# Editing a nanobody against a Psychrosphaera DUF3108 protein

The target is a DUF3108 domain-containing protein from unclassified Psychrosphaera.

Target sequence: MQANTYDPLLVFEILRLNLSSKNFDTSYQVYDDAKIKDYLFVNEGTEVISTNVSEPECVKVTRVRKNSTRKTTFWFSEKYNFVPVKVLQKKDGDEVATMIIDSIELK

Starting nanobody, numbered sequentially along the chain: EVQLVESGGGLVQAGGSLRLSCVASGITSGLYYMAWYRQPPGNERDWVATIFGDLIAYADSVKGRFTVSRDNAKNTLYLQMNSLEPEDTATYYCWDVLRDIWGQGTLVTVSS

Structure prediction before any mutation:
């Protein structure tokens, strides 16, 4: 039995930690909207991302959903302790939202 | 049910300031992975600012004028907007990136 159930905030932190330790689970049980759901992540390999301040090599990870065409792709930068420097949301293959970090400020 | 509600928009003269709020309901954890977007009339949504854990980032067009912050006790994200310009006129949205939830938006109008 490995049924740890996470809230969505915690699952993202655990995903970040697993990437930093070179360990990658693809599925997490999450208590979300009063239901237990499986969050599925696909490791799509590495990619260099151009930002205004650097060109870090990133791990490209996509959250996919069983009953939705909505996908969210994160580019996690090892240089910045696996904080995402790019996020892309798509629905029906179309971009809905894109973020690329113009600068990085840690507090 | 998790919901995001923006508030604090309104009419302000150029050079003025506004503080927007984004209140999350239905969660008890802090607002750690959030973004602000804005949609000018007749245009697409543009990224404004991001707070991802300890990472804070701003679009170049607002850097130095806007400040994002949060109050964990109130589950509220803030956007302090100073030195407002007419091009800042837009509907402002907050986005919970992990849950993929958008608020309904709050309209900011900056007159010259």
């Amino acid at each position: 039995m490995q049924a740890n159930t996470y809230d969505p905030l915690l699952v993202f932190e655990i995903l970040r930690l697993n990437l930093s330790s070179k360990n990658f689970d693809t599925s997490y049980q999450v208590y979300d909207d009063a239901k237990i759901k499986d969050y599925l992540f696909v490791n799509e390999g590495t990619e260099v991302i151009s930002t205004n301040v650097s060109e870090p090599e990133c791990v490209k990870v996509t959250r996919v959903r069983k009953n939705s065409t909505r996908k969210t792709t994160f580019w996690f930068s090892e240089k910045y302790n696996f904080v995402p420097v790019k996020v892309l949301q798509k629905k029906d293959g179309d971009e809905v939202a894109t973020m690329i970090i113009d600068s990085i400020e840690l507090k | 049910e998790v919901q995001l509600v923006e508030s604090g928009g309104g009419l302000v003269q150029a050079g003025g300031s506004l503080r927007l709020s984004c209140v999350a309901s239905g969660i008890t954890s802090g607002l750690y992975y959030m973004a602000w977007y804005r949609q000018p009339p007749g245009n697409e949504r543009d990224w404004v600012a991001t707070i991802f854990g300890d990472l804070i980032a701003y679009a170049d067009s607002v850097k130095g004028r806007f400040t994002v912050s949060r109050d964990n006790a109130k589950n509220t994200l803030y956007l302090q907007m100073n030195s407002l310009e007419p091009e800042d006129t837009a509907t402002y949205y907050c986005w919970d990136v992990l849950r993929d939830i958008w608020g309904q938006g709050t309209l900011v109008t900056v007159s010259s």

Every structure and outcome here comes from computation, and none has been measured in an assay.

## Mutant 1: F52→R and L98→M

Together, these edits to CDR2 and CDR3 are predicted to be damaging. In the starting nanobody, F52 rests against target P84, while L98 touches target P8, L9 and F12 and hydrogen-bonds to R63 through its backbone. The mutant has no reliable pose. A charge may be unwelcome at these largely nonpolar sites, but the two effects can't be separated.

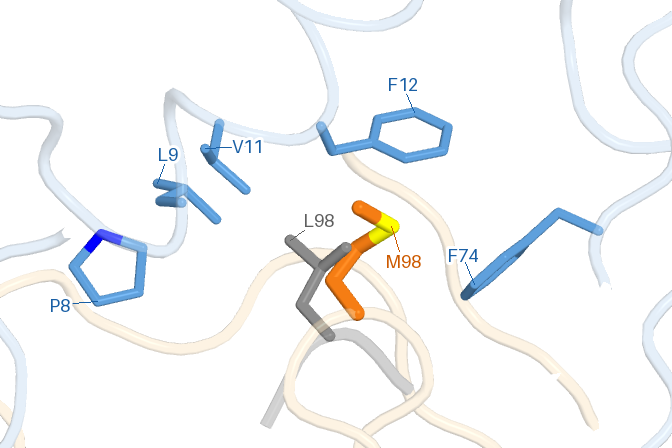
L98→M beside target P8, L9, V11, F12 and F74, with the old side chain gray, the new one orange and target residues blue. Throughout, dashed lines are the polar contacts of just the one model drawn; the discussion ignores those that don't recur across predictions.

## Mutant 2: D100→F

Predicted affinity decreases. The binder's D100, in CDR3, forms salt bridges with target R65 and R70 and a hydrogen bond with Q89. Phenylalanine can make none of these with its side chain, which may be why no convincing complex emerges.

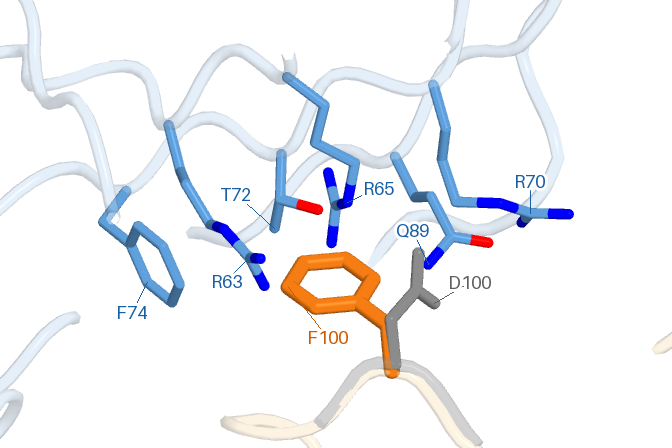
D100→F laid onto the earlier design's pose, near target R65, R70 and Q89.

## Mutant 3: L98→R

This edit is expected to reduce affinity, and the binder's placement becomes uncertain. Leucine suits the greasy patch of target P8, L9 and F12. Arginine would bring a charge that is probably costly to bury there.

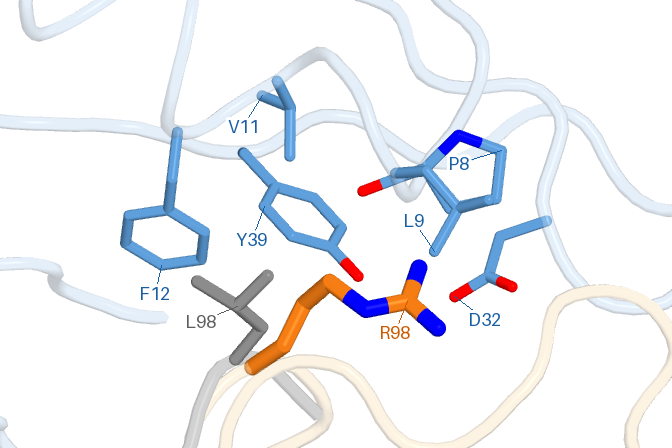
L98→R among target P8, L9, F12 and D32.

## Mutant 4: D100→N

The swap is predicted to be damaging, with no dependable pose. Asparagine is close to aspartate in size and can still form hydrogen bonds, but it is neutral. Target R65 and R70 therefore seem to need the negative charge itself.

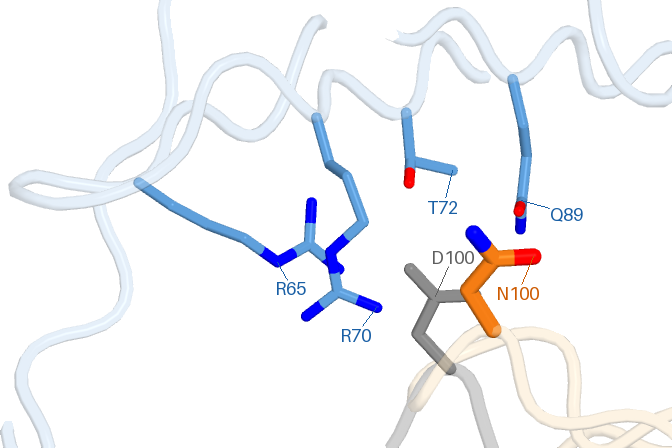
D100→N with target R65, R70, T72 and Q89.

## Mutant 5: D54→Y

Predicted affinity falls. The binder's D54, in CDR2, makes a backbone-to-backbone hydrogen bond with target K107. Tyrosine could in principle do the same, so that contact doesn't explain why the mutant fails to settle into a clear pose.

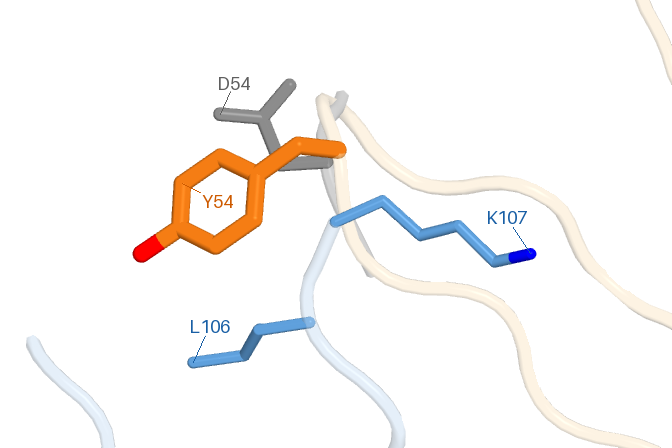
D54→Y laid onto the earlier design's pose, beside target L106 and K107.

## Mutant 6: D54→G

Removing the side chain is also expected to reduce affinity, and the pose is again unresolved. With both a larger and a smaller residue faring worse, bulk alone is an unlikely cause. Aspartate may shape the loop or complement the positive charge of target K107.

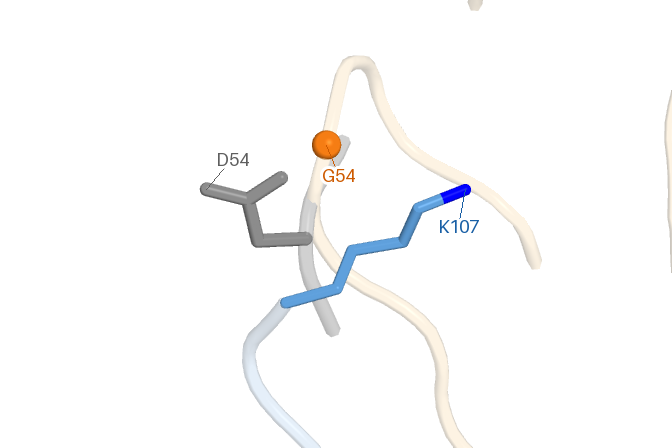
D54→G next to target K107.

## Mutant 7: Y32→F and D54→Y

This pair is predicted to be damaging and yields no trustworthy complex. The binder's Y32, in CDR1, lies against target L9, and the edit removes only its hydroxyl. Since D54→Y is already unfavorable alone, we learn little about Y32→F.

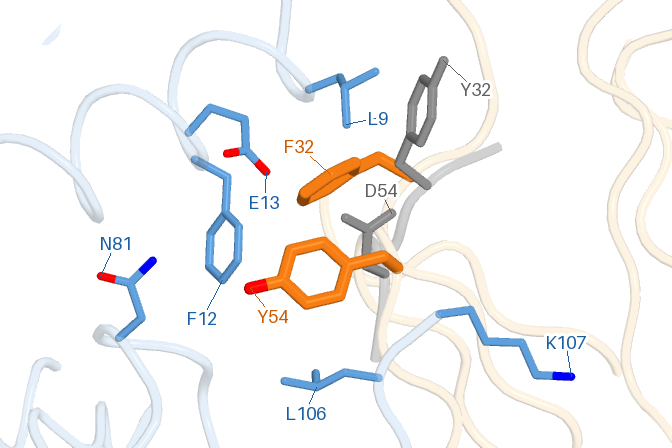
Y32→F and D54→Y laid onto the earlier design's pose, with target L9, F12, E13 and K107.

## Mutant 8: Y33→F

Predicted affinity increases sharply. In CDR1, the binder's Y33 touches only target F12, whereas F33 reaches F12, F74 and P84. Binder W95 also picks up target M99. Shedding the hydroxyl probably lets the ring nestle into a hydrophobic pocket without burying a polar group. This mutant replaces the starting nanobody as the working design.

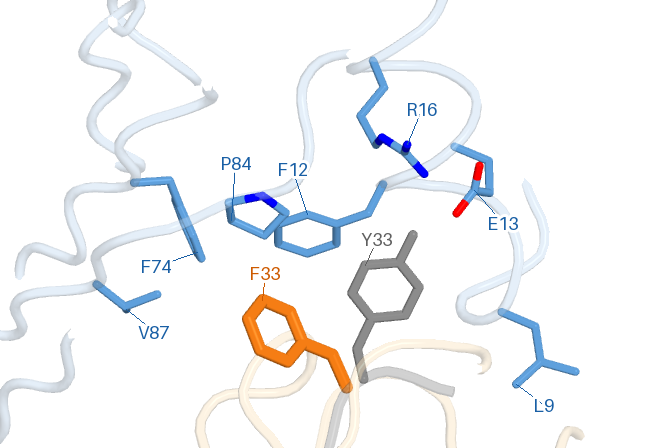
Y33→F with target F12, F74, P84 and their neighbors.

## Mutant 9: L98→V and D100→Q

These edits are expected to reduce affinity greatly. In the working design, L98 contacts target P8, V11, F12 and Y39, and D100 still pairs with R65 and R70. Valine shortens the first side chain and glutamine neutralizes the second. Either could account for the loss of a well-defined pose.

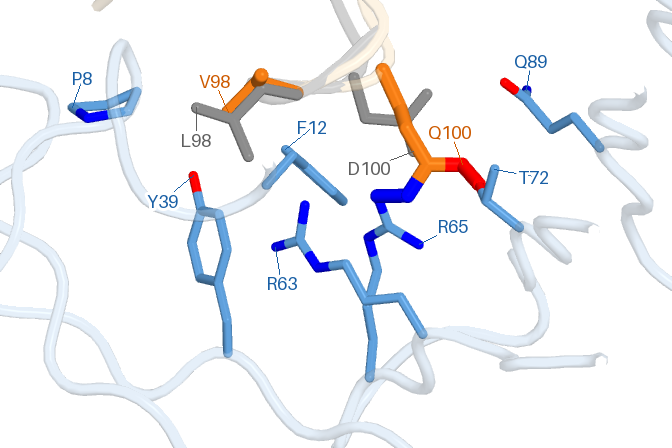
L98→V and D100→Q near target P8, F12, Y39, R65 and Q89.

## Mutant 10: L98→R

With F33 in place, this edit is predicted to be severely damaging. No reliable pose replaces leucine's fit against target P8, V11, F12 and Y39. Arginine has now fared poorly in two backgrounds, which suggests that the patch disfavors a long, charged side chain.

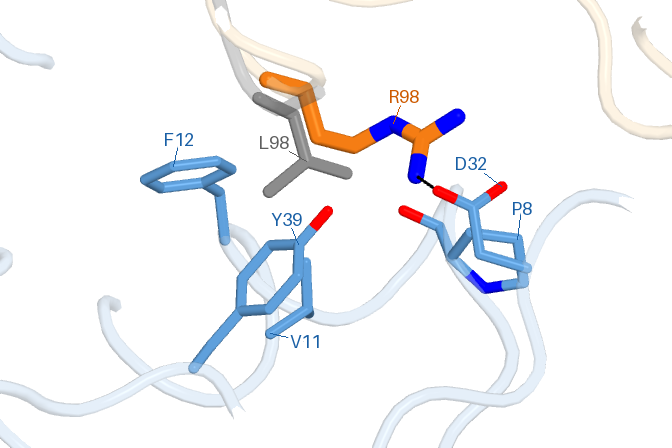
L98→R beside target P8, V11, F12, D32 and Y39.

## Mutant 11: R99→Y

This CDR3 edit is predicted to be advantageous. The binder's R99 forms a salt bridge with target D32, while Y99 lies against both D32 and P8. Binder W95 gains target T72 and D100 adds a backbone hydrogen bond to R70, although binder Y32 lets go of target E13. Broad ring contact may be worth more here than the ion pair. Y99 joins the working design.

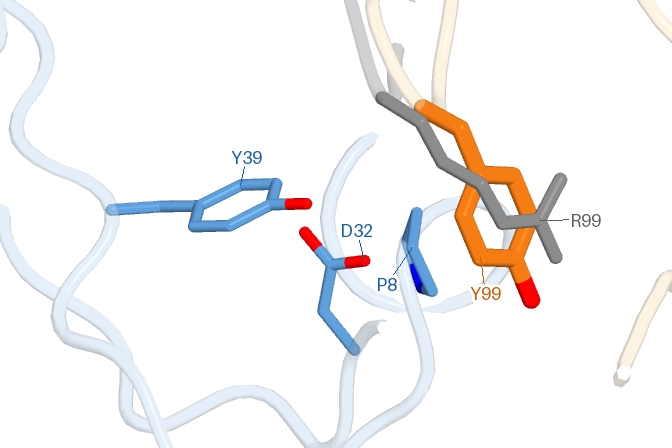
R99→Y with target P8, D32 and Y39.

## Mutant 12: L98→F

Predicted affinity drops steeply. The working design's L98 now sits on target L9 and F12, and F98 instead touches P8, V11, F12 and Y39. Binder I27 gains target D33 and Y32 bonds to E13, but V2 loses D33 and W95 loses T72. The larger ring may nudge the nanobody out of position, though these contacts don't fully explain so big a drop.

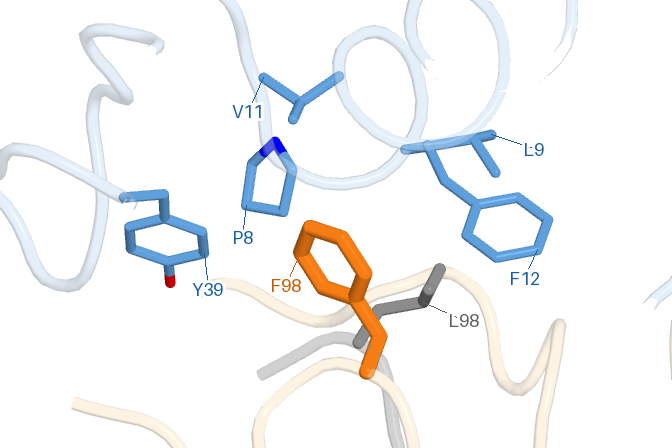
L98→F among target P8, L9, V11, F12 and Y39.

## Mutant 13: L55→R

Affinity is expected to fall substantially. The binder's L55, in CDR2, leans on target I104, and the arginine mutant has no credible pose. A charged group is presumably a poor partner for this hydrophobic surface.

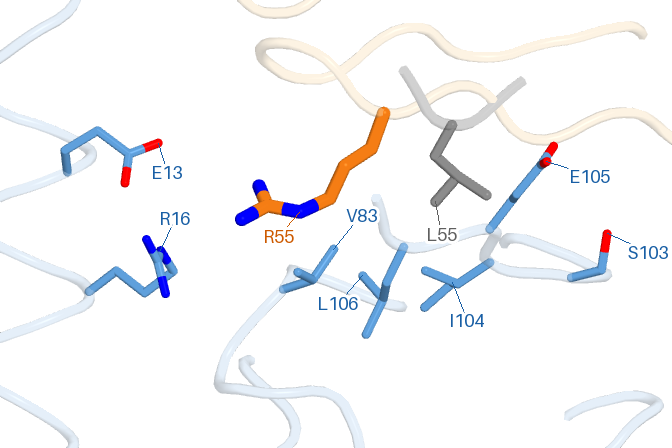
L55→R near target R16, V83, I104 and L106.

## Mutant 14: L55→F

This edit is predicted to be damaging. Phenylalanine keeps target I104 and adds V83 and I101. Elsewhere, binder I27 and Y32 gain contacts, but V2 leaves target D33 and L98 leaves L9. As with mutant 12, extra bulk may improve local contact while disturbing the wider fit.

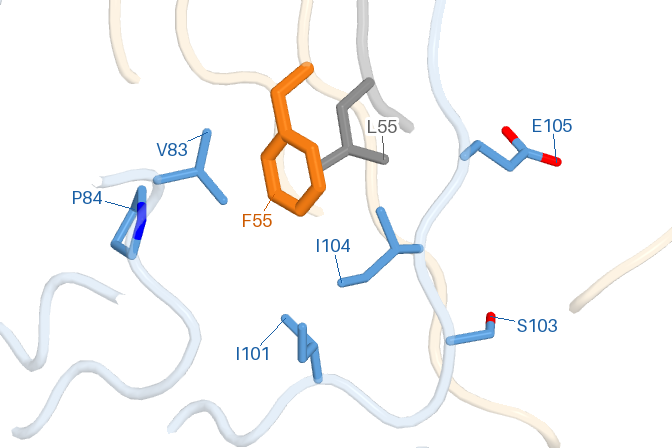
L55→F with target V83, I101 and I104.

## Mutant 15: F52→L and Y58→R

These CDR2 edits are expected to enhance affinity. The smaller L52 keeps target F12 and P84 but gives up R16 and V83. The binder's Y58 only grazes target S103, whereas R58 forms a salt bridge with E105.

Binder D54 and I56 recover the backbone hydrogen bonds to target K107 and E105 seen in the starting complex, and Y32 gains F12. The loop may sit better along the target's end, but neither edit can be credited alone. Both enter the working design.

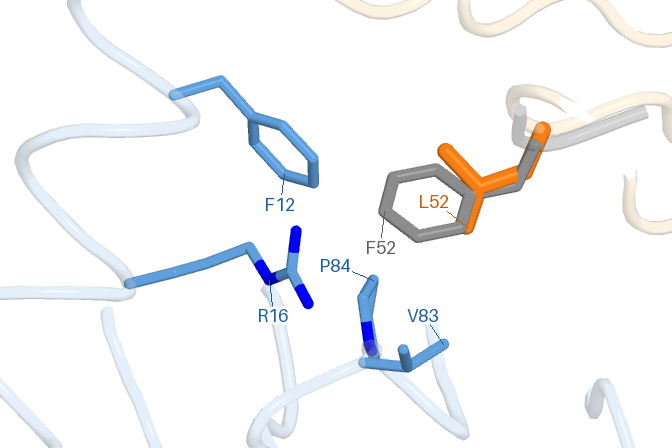
F52→L beside target F12, R16, V83 and P84.

## Mutant 16: R58→Y and W95→V

Predicted affinity decreases dramatically. Restoring tyrosine at 58 trades the salt bridge with target E105 for a glancing touch. In CDR3, W95 spans target T72, V87, Q89 and M99, while valine hardly reaches Q89. Binder V2 and S29 also lose contacts as I27 and Y32 gain some. Removing the broad indole ring is plausibly costly, but its share is not isolated.

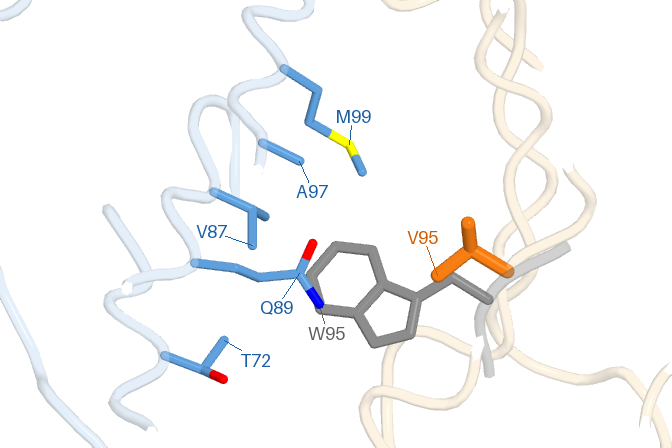
W95→V facing target T72, V87, Q89, A97 and M99.

## Mutant 17: G30→P

This CDR1 edit is predicted to be tolerated, with little change either way. The binder's G30 has no steady partner, and proline reaches target L9. Meanwhile, binder D54 loses its backbone bond to target K107, so gain and loss may cancel. The working design keeps glycine.

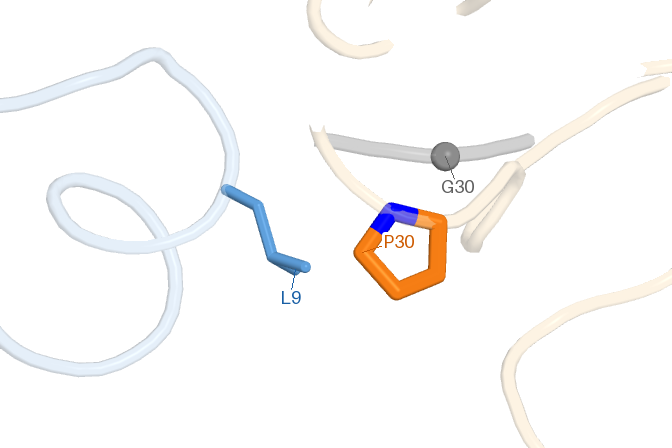
G30→P next to target L9.

## What this target wants

The best design is mutant 15, which carries Y33→F, F52→L, Y58→R and R99→Y. It has a confidently modelled interface and far higher predicted affinity than the starting nanobody.

Final sequence: EVQLVESGGGLVQAGGSLRLSCVASGITSGLYFMAWYRQPPGNERDWVATILGDLIARADSVKGRFTVSRDNAKNTLYLQMNSLEPEDTATYYCWDVLYDIWGQGTLVTVSS

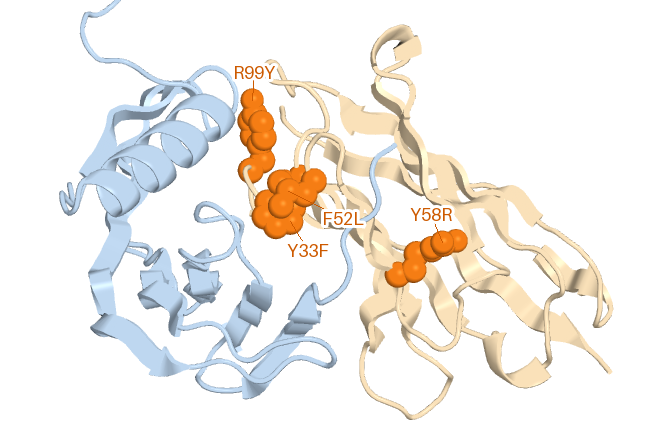
The whole final complex, with the target pale blue, the binder pale orange and side chains that differ from the start as orange spheres.

The predictions favor a hydrophobic center with well-fitted side chains. Binder position 33 prefers phenylalanine to tyrosine against target F12, F74, P84 and M99. Leucine does best of the residues tried at 98, against target P8, L9 and F12, and at 55, against I104. Tyrosine at 99 covers target P8 and D32. The binder's W95 and L52 add further packing, though neither position was tested alone.

Around that center, the predictions favor specific polar partners. Binder D100 pairs with target R65 and R70, while D54 and I56 bond through their backbones to target K107 and E105. Binder R58 also pairs with E105, but its benefit appears only alongside L52.

The modelled results argue against arginine or phenylalanine at binder positions 55 and 98, against neutralizing D100, and against tyrosine or glycine in place of D54. On this target, a larger side chain that touches more residues can still lower predicted affinity.